Student: A phenylalanine sits among tyrosines on the strands of our target, a DUF4279 domain-containing protein from Gammaproteobacteria.

The target sequence is: MNVDMEEKYDTYAYFYVADFECEPDEITHQMGITPTEVTLKGQLLKNGNTRKRSFWKFHSSLPRSEPYQDEHLSNLLPKLLPKKSVIDKLGEQYKVGINCVGFYTNTNSGFHLSAELISACAKLGVSVDFDLYNFSTEAPNA

The starting 77-residue minibinder is: MTEEERKNQLMIIEGLLMAAEKNLKQVNAGVNLKDKKKFLEEILEDLQNMDPEGENKEVRDKVISILEIVLEKIKKQ

Here is the predicted structure of the unmutated complex.
């Protein structure tokens, strides 16, 4: 999680492959895409717990200050669609999908999904999850 | 870390606190949150892997506590 120092948005999206048991470099090789983040099941966390599942993640290259999830999706899909056959194969063995996450501090937290974008998501054939939180002026004082 | 970095870290953690409190309210009201289990576990693990200082640690630990309660209640759904 990261927030631009001059803004209160933290908004990101990523394609993921989860629950793999192979070396993450095998996924990188199949995808032909360098992941932005890899975490492994069993890795020791600073508080003594361990990670419960492996993740291979490829984030939108847009800054986390970009509040519109459709912009993040529009950044990801052209890079992922050429890899559909690989993604389909990975999805037969592992969990694949796109996750869109947003933490907002203003009232303008909406986004628009054009018919073209919806069609592109459907062509890719993976689920898209949205986890969006608004901390506008009606949020509790902390 | 710099003062600015510390302030940005606190802002992120406070946002997560508000999100966790909302999830707790929802699960206590009987809202089915099973589809959020994976996401909440990732957030919990990210928080558990932070090394915050001073006030930031206290807020981070509170978020962890809340998320553990939420996840336990989801498990029972």
């Amino acid at each position: 999680m990261n927030v631009d120092m001059e803004e209160k948005y933290d908004t990101y999206a990523y394609f993921y492959v989860a629950d793999f048991e192979c070396e993450p470099d095998e996924i990188t090789h199949q995808m032909g895409i360098t992941p932005t983040e890899v975490t492994l099941k069993g890795q020791l966390l600073k508080n003594g717990n361990t990670r419960k599942r492996s993740f291979w993640k490829f984030h939108s290259s847009l800054p986390r200050s970009e509040p519109y999830q459709d912009e993040h999706l529009s950044n990801l899909l052209p890079k992922l669609l050429p890899k559909k056959s690989v993604i389909d194969k990975l999805g037969e063995q592992y969990k694949v999908g796109i996750n869109c996450v947003g933490f907002y501090t203003n009232t303008n937290s909406g986004f628009h999904l054009s018919a073209e974008l919806i069609s592109a998501c459907a062509k890719l054939g993976v689920s898209v999850d949205f986890d969006l939180y608004n901390f506008s002026t009606e949020a509790p004082n902390a | 870390m710099t003062e600015e970095e510390r302030k940005n870290q606190l802002m992120i953690i406070e946002g997560l606190l508000m999100a966790a409190e909302k999830n707790l309210k929802q699960v206590n009201a009987g809202v089915n949150l099973k589809d959020k289990k994976k996401f909440l576990e990732e957030i919990l693990e990210d928080l558990q892997n932070m090394d915050p200082e001073g006030e930031n640690k206290e807020v981070r630990d509170k978020v962890i506590s809340i998320l553990e309660i939420v996840l336990e209640k989801i498990k029972k759904q």

How do they meet?

Tutor: Every structure and outcome here is computed, and none is measured. The binder's first helix lies against that phenylalanine, target Phe103, and against Tyr133 and Phe135. Its second helix reaches target Arg51, Arg53 and Lys57. Each variant is compared with the template, the best design so far.

Student: What does aspartate in place of binder Lys38 do?

Tutor: It is favored by the calculation and enters the template. On the second helix, lysine rests against target Arg53 and Phe55, whereas aspartate forms salt bridges with Arg53 and Lys95. A negative charge probably suits these positive neighbors better.

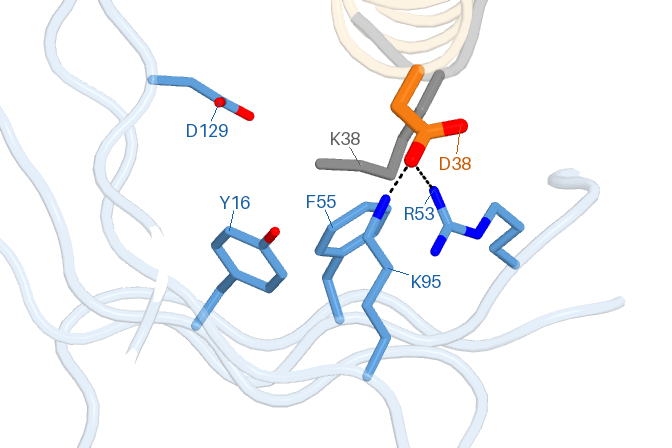
Aspartate (orange) in place of binder Lys38 (gray), with target residues including Arg53, Phe55 and Lys95 in blue. Only one of the repeated predictions is pictured each time, with dashes for its possible hydrogen bonds; the discussion ignores those that don't recur across predictions.

Student: And aspartate in place of binder Asn49?

Tutor: The predicted effect is neutral, so asparagine stays. Both second-helix residues touch target Leu45 and hydrogen-bond to the Lys46 backbone. Aspartate adds a salt bridge to target Arg51, but binder Gln48 loses contact with Leu45, perhaps offsetting it.

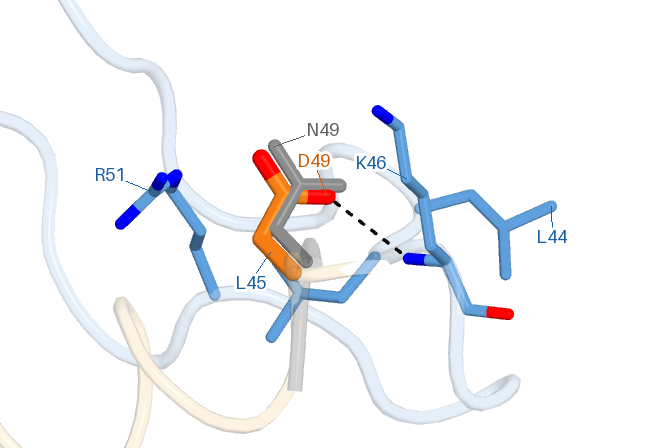
Aspartate in place of binder Asn49, near target Leu45, Lys46 and Arg51.

Student: What about glutamate in place of binder Met50?

Tutor: The calculation strongly disfavors it. This loop methionine only grazes target Lys46, yet the variant has no reliable bound arrangement. So slight a contact doesn't explain the loss.

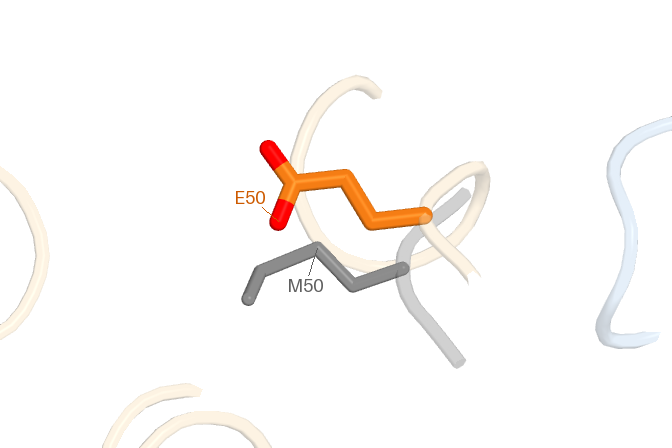
Glutamate in place of binder Met50, with no target residue close enough to draw.

Student: Leucine in place of binder Gly15?

Tutor: This variant is predicted to bind far more tightly and becomes the template. Glycine, on the first helix, scarcely reaches target Phe135, while leucine settles against Tyr9 and Phe103, plausibly covering exposed aromatic surface. The binder also shifts: its Ala19 meets target Phe103, its Lys22 meets Phe135, and its Asn23 hydrogen-bonds to Tyr133. Meanwhile, binder Asp38 and Gln48 release target Lys95 and Leu45, respectively.

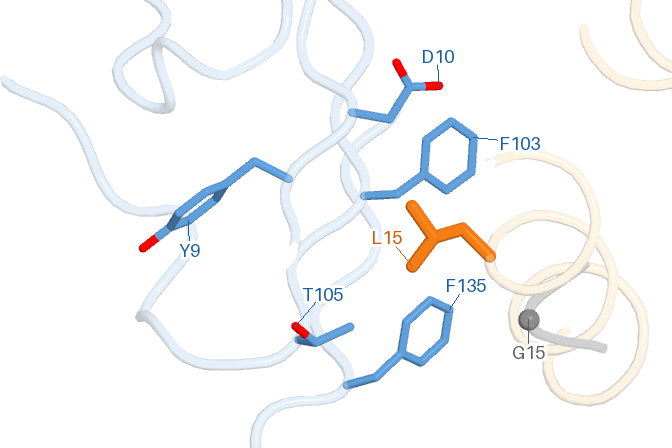
Leucine in place of binder Gly15, beside target Tyr9, Phe103 and Phe135.

Student: How does aspartate in place of binder Glu42 fare?

Tutor: Predicted binding is about the same, and glutamate remains. The shorter acid loses contact with target Phe55 but keeps the salt bridge to Lys57, which may matter more at this second-helix position.

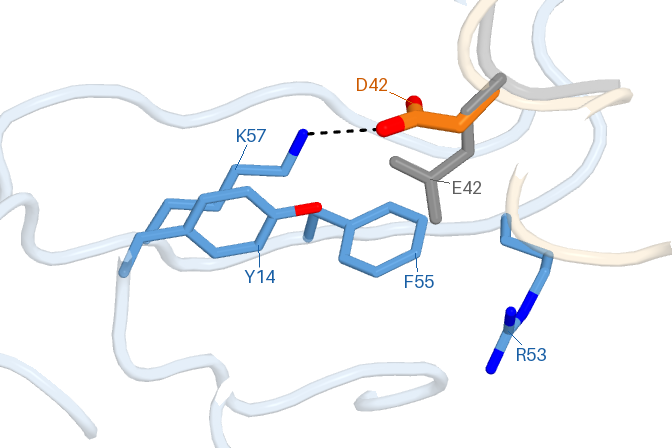
Aspartate in place of binder Glu42, with target Tyr14, Phe55 and Lys57.

Student: Suppose the binder has histidine in place of Phe39 and arginine in place of Gln48.

Tutor: The predicted effect is strongly negative. In the template's second helix, Phe39 lies against target Val101, Asp131 and Tyr133, while Gln48 touches target Asn47 and shares a backbone hydrogen bond with it. The variant cannot be placed with confidence, and either substitution could be responsible.

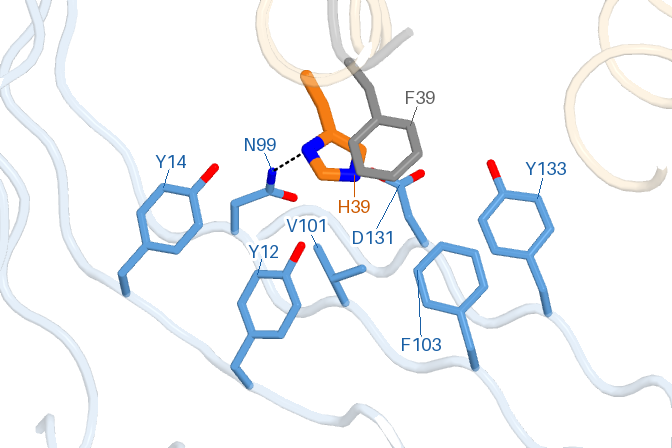
Histidine in place of binder Phe39, near target Val101, Asp131 and Tyr133.

Student: What about asparagine in place of binder Phe39, with aspartate in place of binder Asn49?

Tutor: That variant is predicted to bind more weakly. Asn39 trades the ring's packing for hydrogen bonds to target Asn99 and Asp131. Binder Asp49 again adds a bridge to target Arg51, and binder Asp38 regains target Lys95. Since Asp49 alone is neutral on an earlier template, the missing ring is the likelier cause.

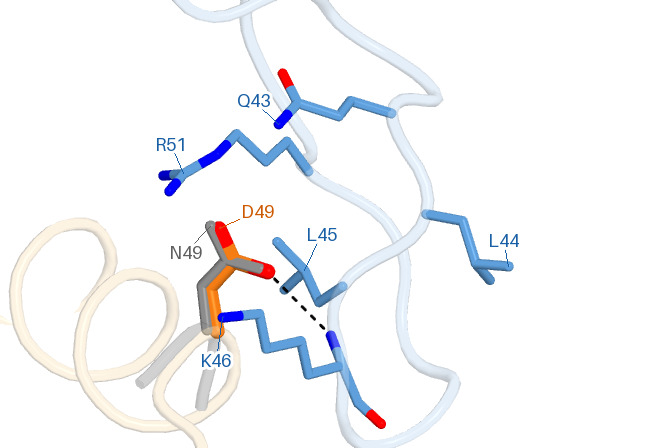
Aspartate in place of binder Asn49, beside target Leu45, Lys46 and Arg51.

Student: Glutamine in place of binder Asp46?

Tutor: The calculation has no real preference, so the template stands. This second-helix aspartate pairs with target Arg51 but sits near negatively charged Glu37. Glutamine makes no lasting contact, so losing both attraction and repulsion may even out.

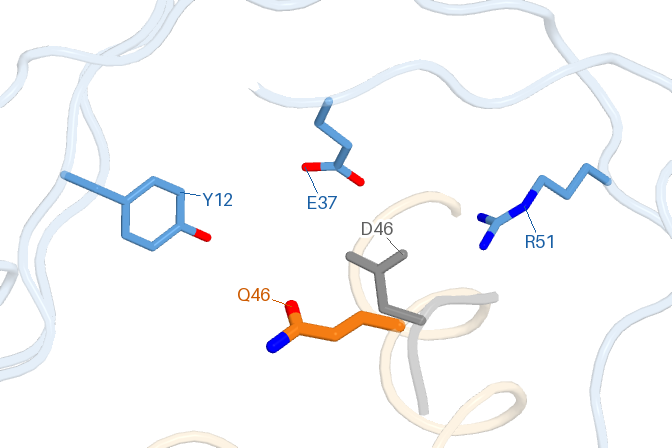
Glutamine in place of binder Asp46, with target Tyr12, Glu37 and Arg51.

Student: And alanine in place of binder Leu15, plus leucine in place of Lys22?

Tutor: Together they are heavily disfavored by the calculation. Alanine only brushes target Phe103 and Phe135, giving up leucine's packing against Tyr9 and Phe103. Binder Leu22 loses lysine's contact with target Phe135 and hardly reaches Tyr133, which binder Asn23 stops packing against. Poorer coverage of the aromatic patch is a plausible cause, though neither substitution is isolated.

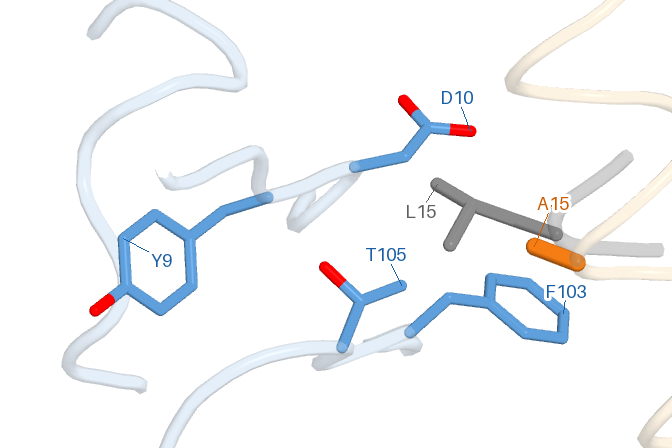
Alanine in place of binder Leu15, near target Tyr9 and Phe103.

Student: Methionine in place of binder Ala19, with asparagine in place of Asp46?

Tutor: The predicted effect is negligible, and neither is kept. Methionine touches target Phe103 and Tyr133, as alanine does, but binder Asn23 and Phe39 lose their packing against Tyr133. Binder Asn46 swaps the salt bridge to target Arg51 for a hydrogen bond and removes the charge near Glu37.

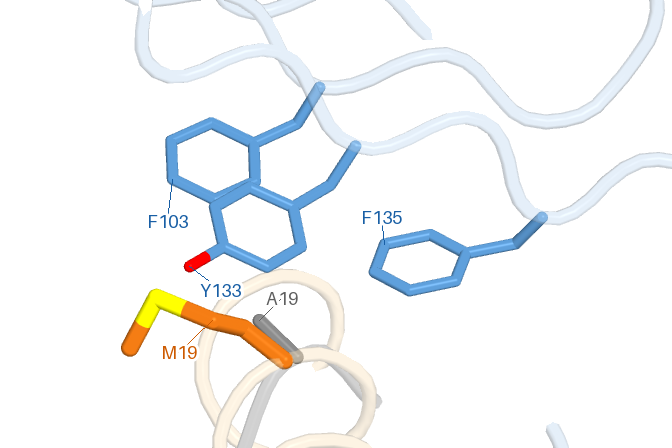
Methionine in place of binder Ala19, with target Phe103, Tyr133 and Phe135.

Student: What about leucine in place of binder Ala19?

Tutor: It is predicted to bind more weakly. Leucine also meets target Phe103 and Tyr133, and binder Asn23 again loses its packing against Tyr133. The methionine variant shares that loss, so contacts alone don't explain the difference. Perhaps branched leucine fits less easily than small alanine or flexible methionine.

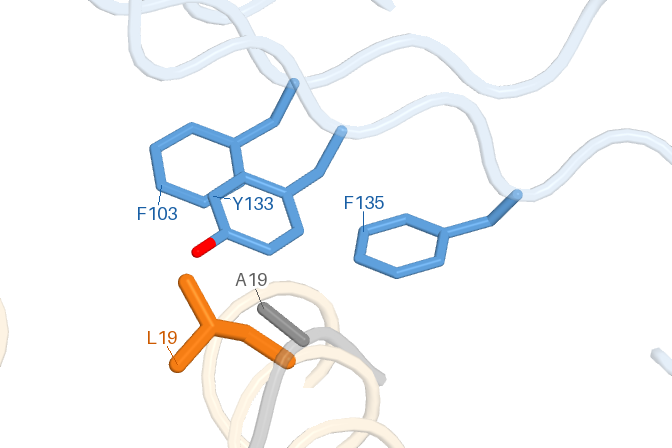
Leucine in place of binder Ala19, beside target Phe103, Tyr133 and Phe135.

Student: What happens with arginine in place of binder Leu16 and glutamine in place of Lys22?

Tutor: The predicted effect is positive, and both join the template. On the first helix, Arg16 keeps leucine's contact with target Phe103 and adds a salt bridge to Asp10, despite nearby Arg64. Binder Gln22 only skims target Tyr133 and Phe135, where lysine lies against Phe135, and binder Gln48 recovers target Leu45. The new bridge may help, but the credit belongs to the pair.

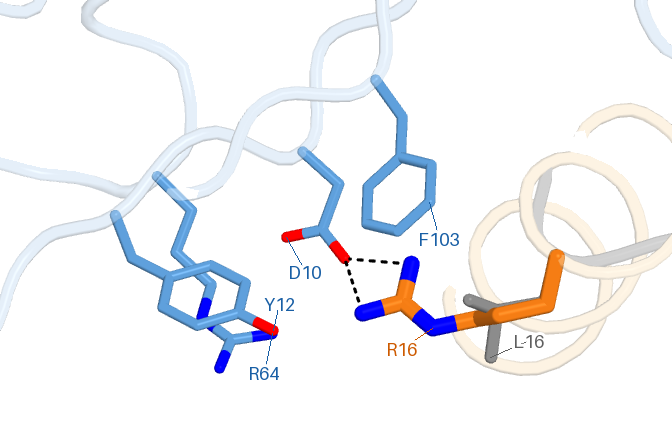
Arginine in place of binder Leu16, with target Asp10, Arg64 and Phe103.

Student: On this template, how does aspartate in place of binder Asn49 do?

Tutor: It is neither favored nor disfavored, so asparagine stays. Contacts with target Leu45 and Lys46 persist, and the added bridge to Arg51 again brings no computed gain. An exposed salt bridge often barely repays the cost of displacing water.

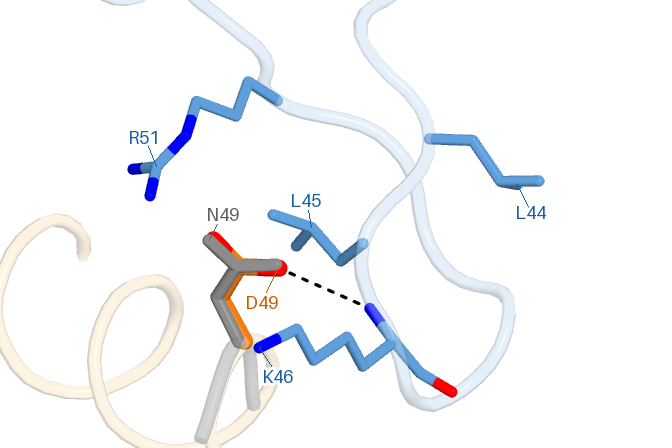
Aspartate in place of binder Asn49, with target Leu44, Leu45, Lys46 and Arg51.

Student: Leucine in place of binder Glu14?

Tutor: Predicted binding hardly moves, and the template is unchanged. This first-helix glutamate has no stable partner. Leucine reaches target Val3 and Met5, which binder Leu10 and Leu15 respectively also pick up. That end of the target may be too mobile to reward packing.

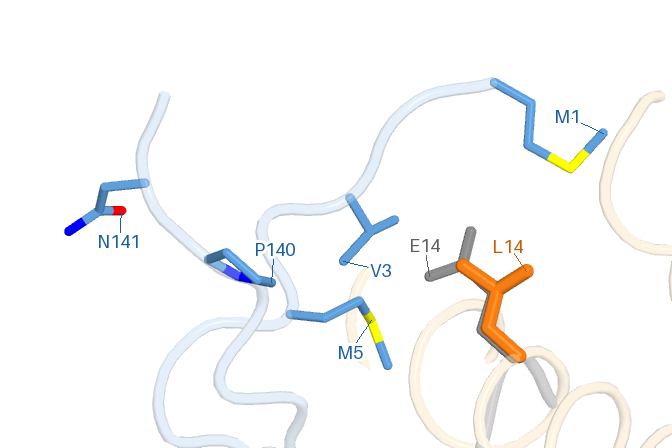
Leucine in place of binder Glu14, near target Val3 and Met5.

Student: And alanine in place of binder Glu14?

Tutor: The calculation rates it about level, so it is not kept. Alanine gains a contact with target Met1, on the same apparently unrewarding stretch.

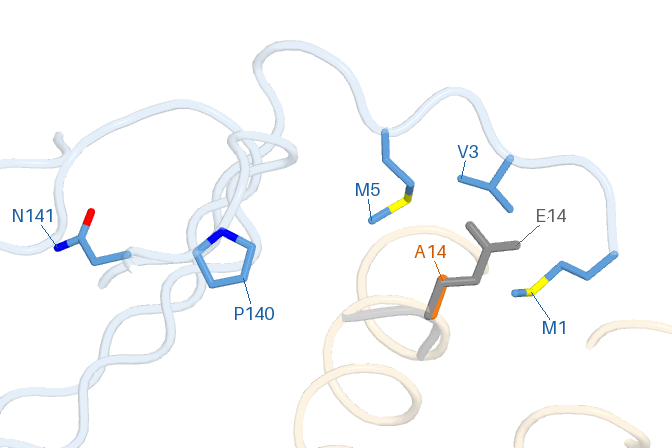
Alanine in place of binder Glu14, near target Met1, Val3 and Met5.

Student: Glutamine in place of binder Glu45?

Tutor: The predicted effect is neutral, leaving glutamate in the second helix. Glutamine loses the salt bridge to target Arg51, but still touches Leu45 and Arg51, keeps the hydrogen bond to the Lys52 backbone, and adds packing against Lys52. Binder Glu42 now pairs with target Arg51, possibly compensating.

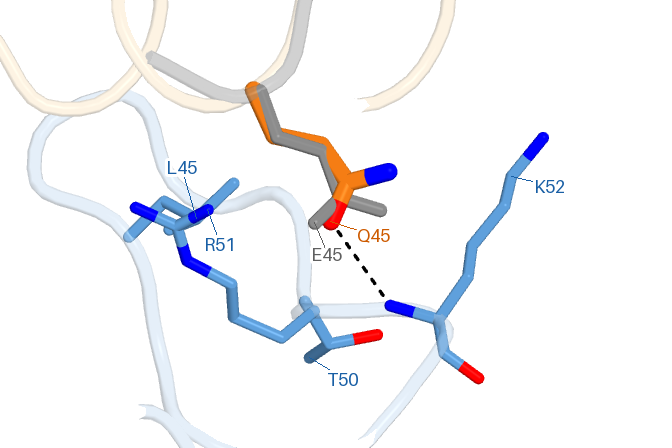
Glutamine in place of binder Glu45, with target Leu45, Arg51 and Lys52.

Student: What of histidine in place of binder Glu14, with glutamine in place of binder Asn49?

Tutor: This variant is predicted to bind about as tightly as the template, which stands. Histidine, like glutamate, finds no steady partner. Glutamine preserves asparagine's contacts with target Leu45 and the Lys46 backbone, adding only some packing against Lys46.

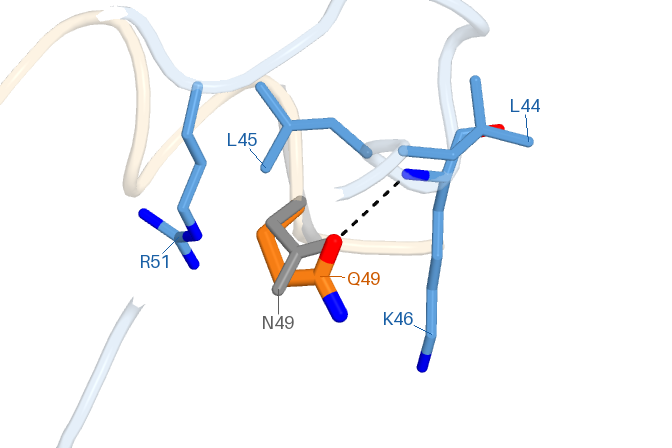
Glutamine in place of binder Asn49, near target Leu45, Lys46 and Arg51.

Student: Which design is best overall?

Tutor: The one carrying Leu15, Arg16, Gln22 and Asp38. It is predicted to bind far more tightly than the start, with a confidently modelled interface.

Its sequence is: MTEEERKNQLMIIELRLMAAEQNLKQVNAGVNLKDKKDFLEEILEDLQNMDPEGENKEVRDKVISILEIVLEKIKKQ

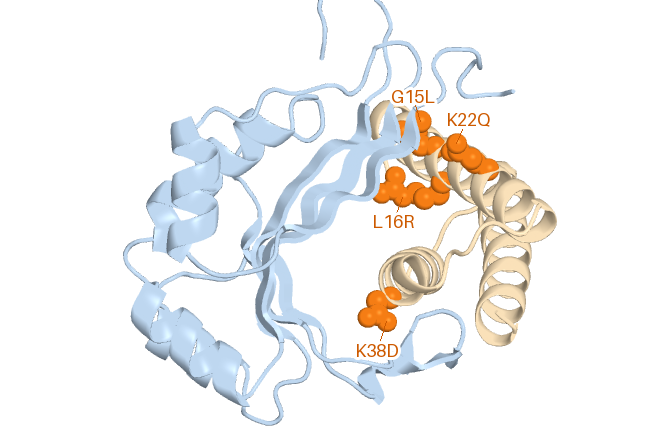
The final complex, with the target pale blue, the binder pale orange and side chains that differ from the start as orange spheres.

Student: So what does this target want from a binder?

Tutor: The predictions favor covering the aromatic patch around target Phe103 and Tyr133, using leucine at binder position 15, a small residue at 19 and phenylalanine at 39. They also favor an acid at binder position 38, facing target Arg53, and arginine at 16, facing target Asp10, at least alongside glutamine at 22. Either acid serves at binder position 42, opposite target Lys57.

On the binder, the substitutions at 14, 45, 46 and 49 offer no computed gain. The predictions argue against glycine at 15, leucine at 19, lysine at 38 and glutamate at 50. They also disfavor the paired substitutions that shrink Leu15 or make position 39 polar.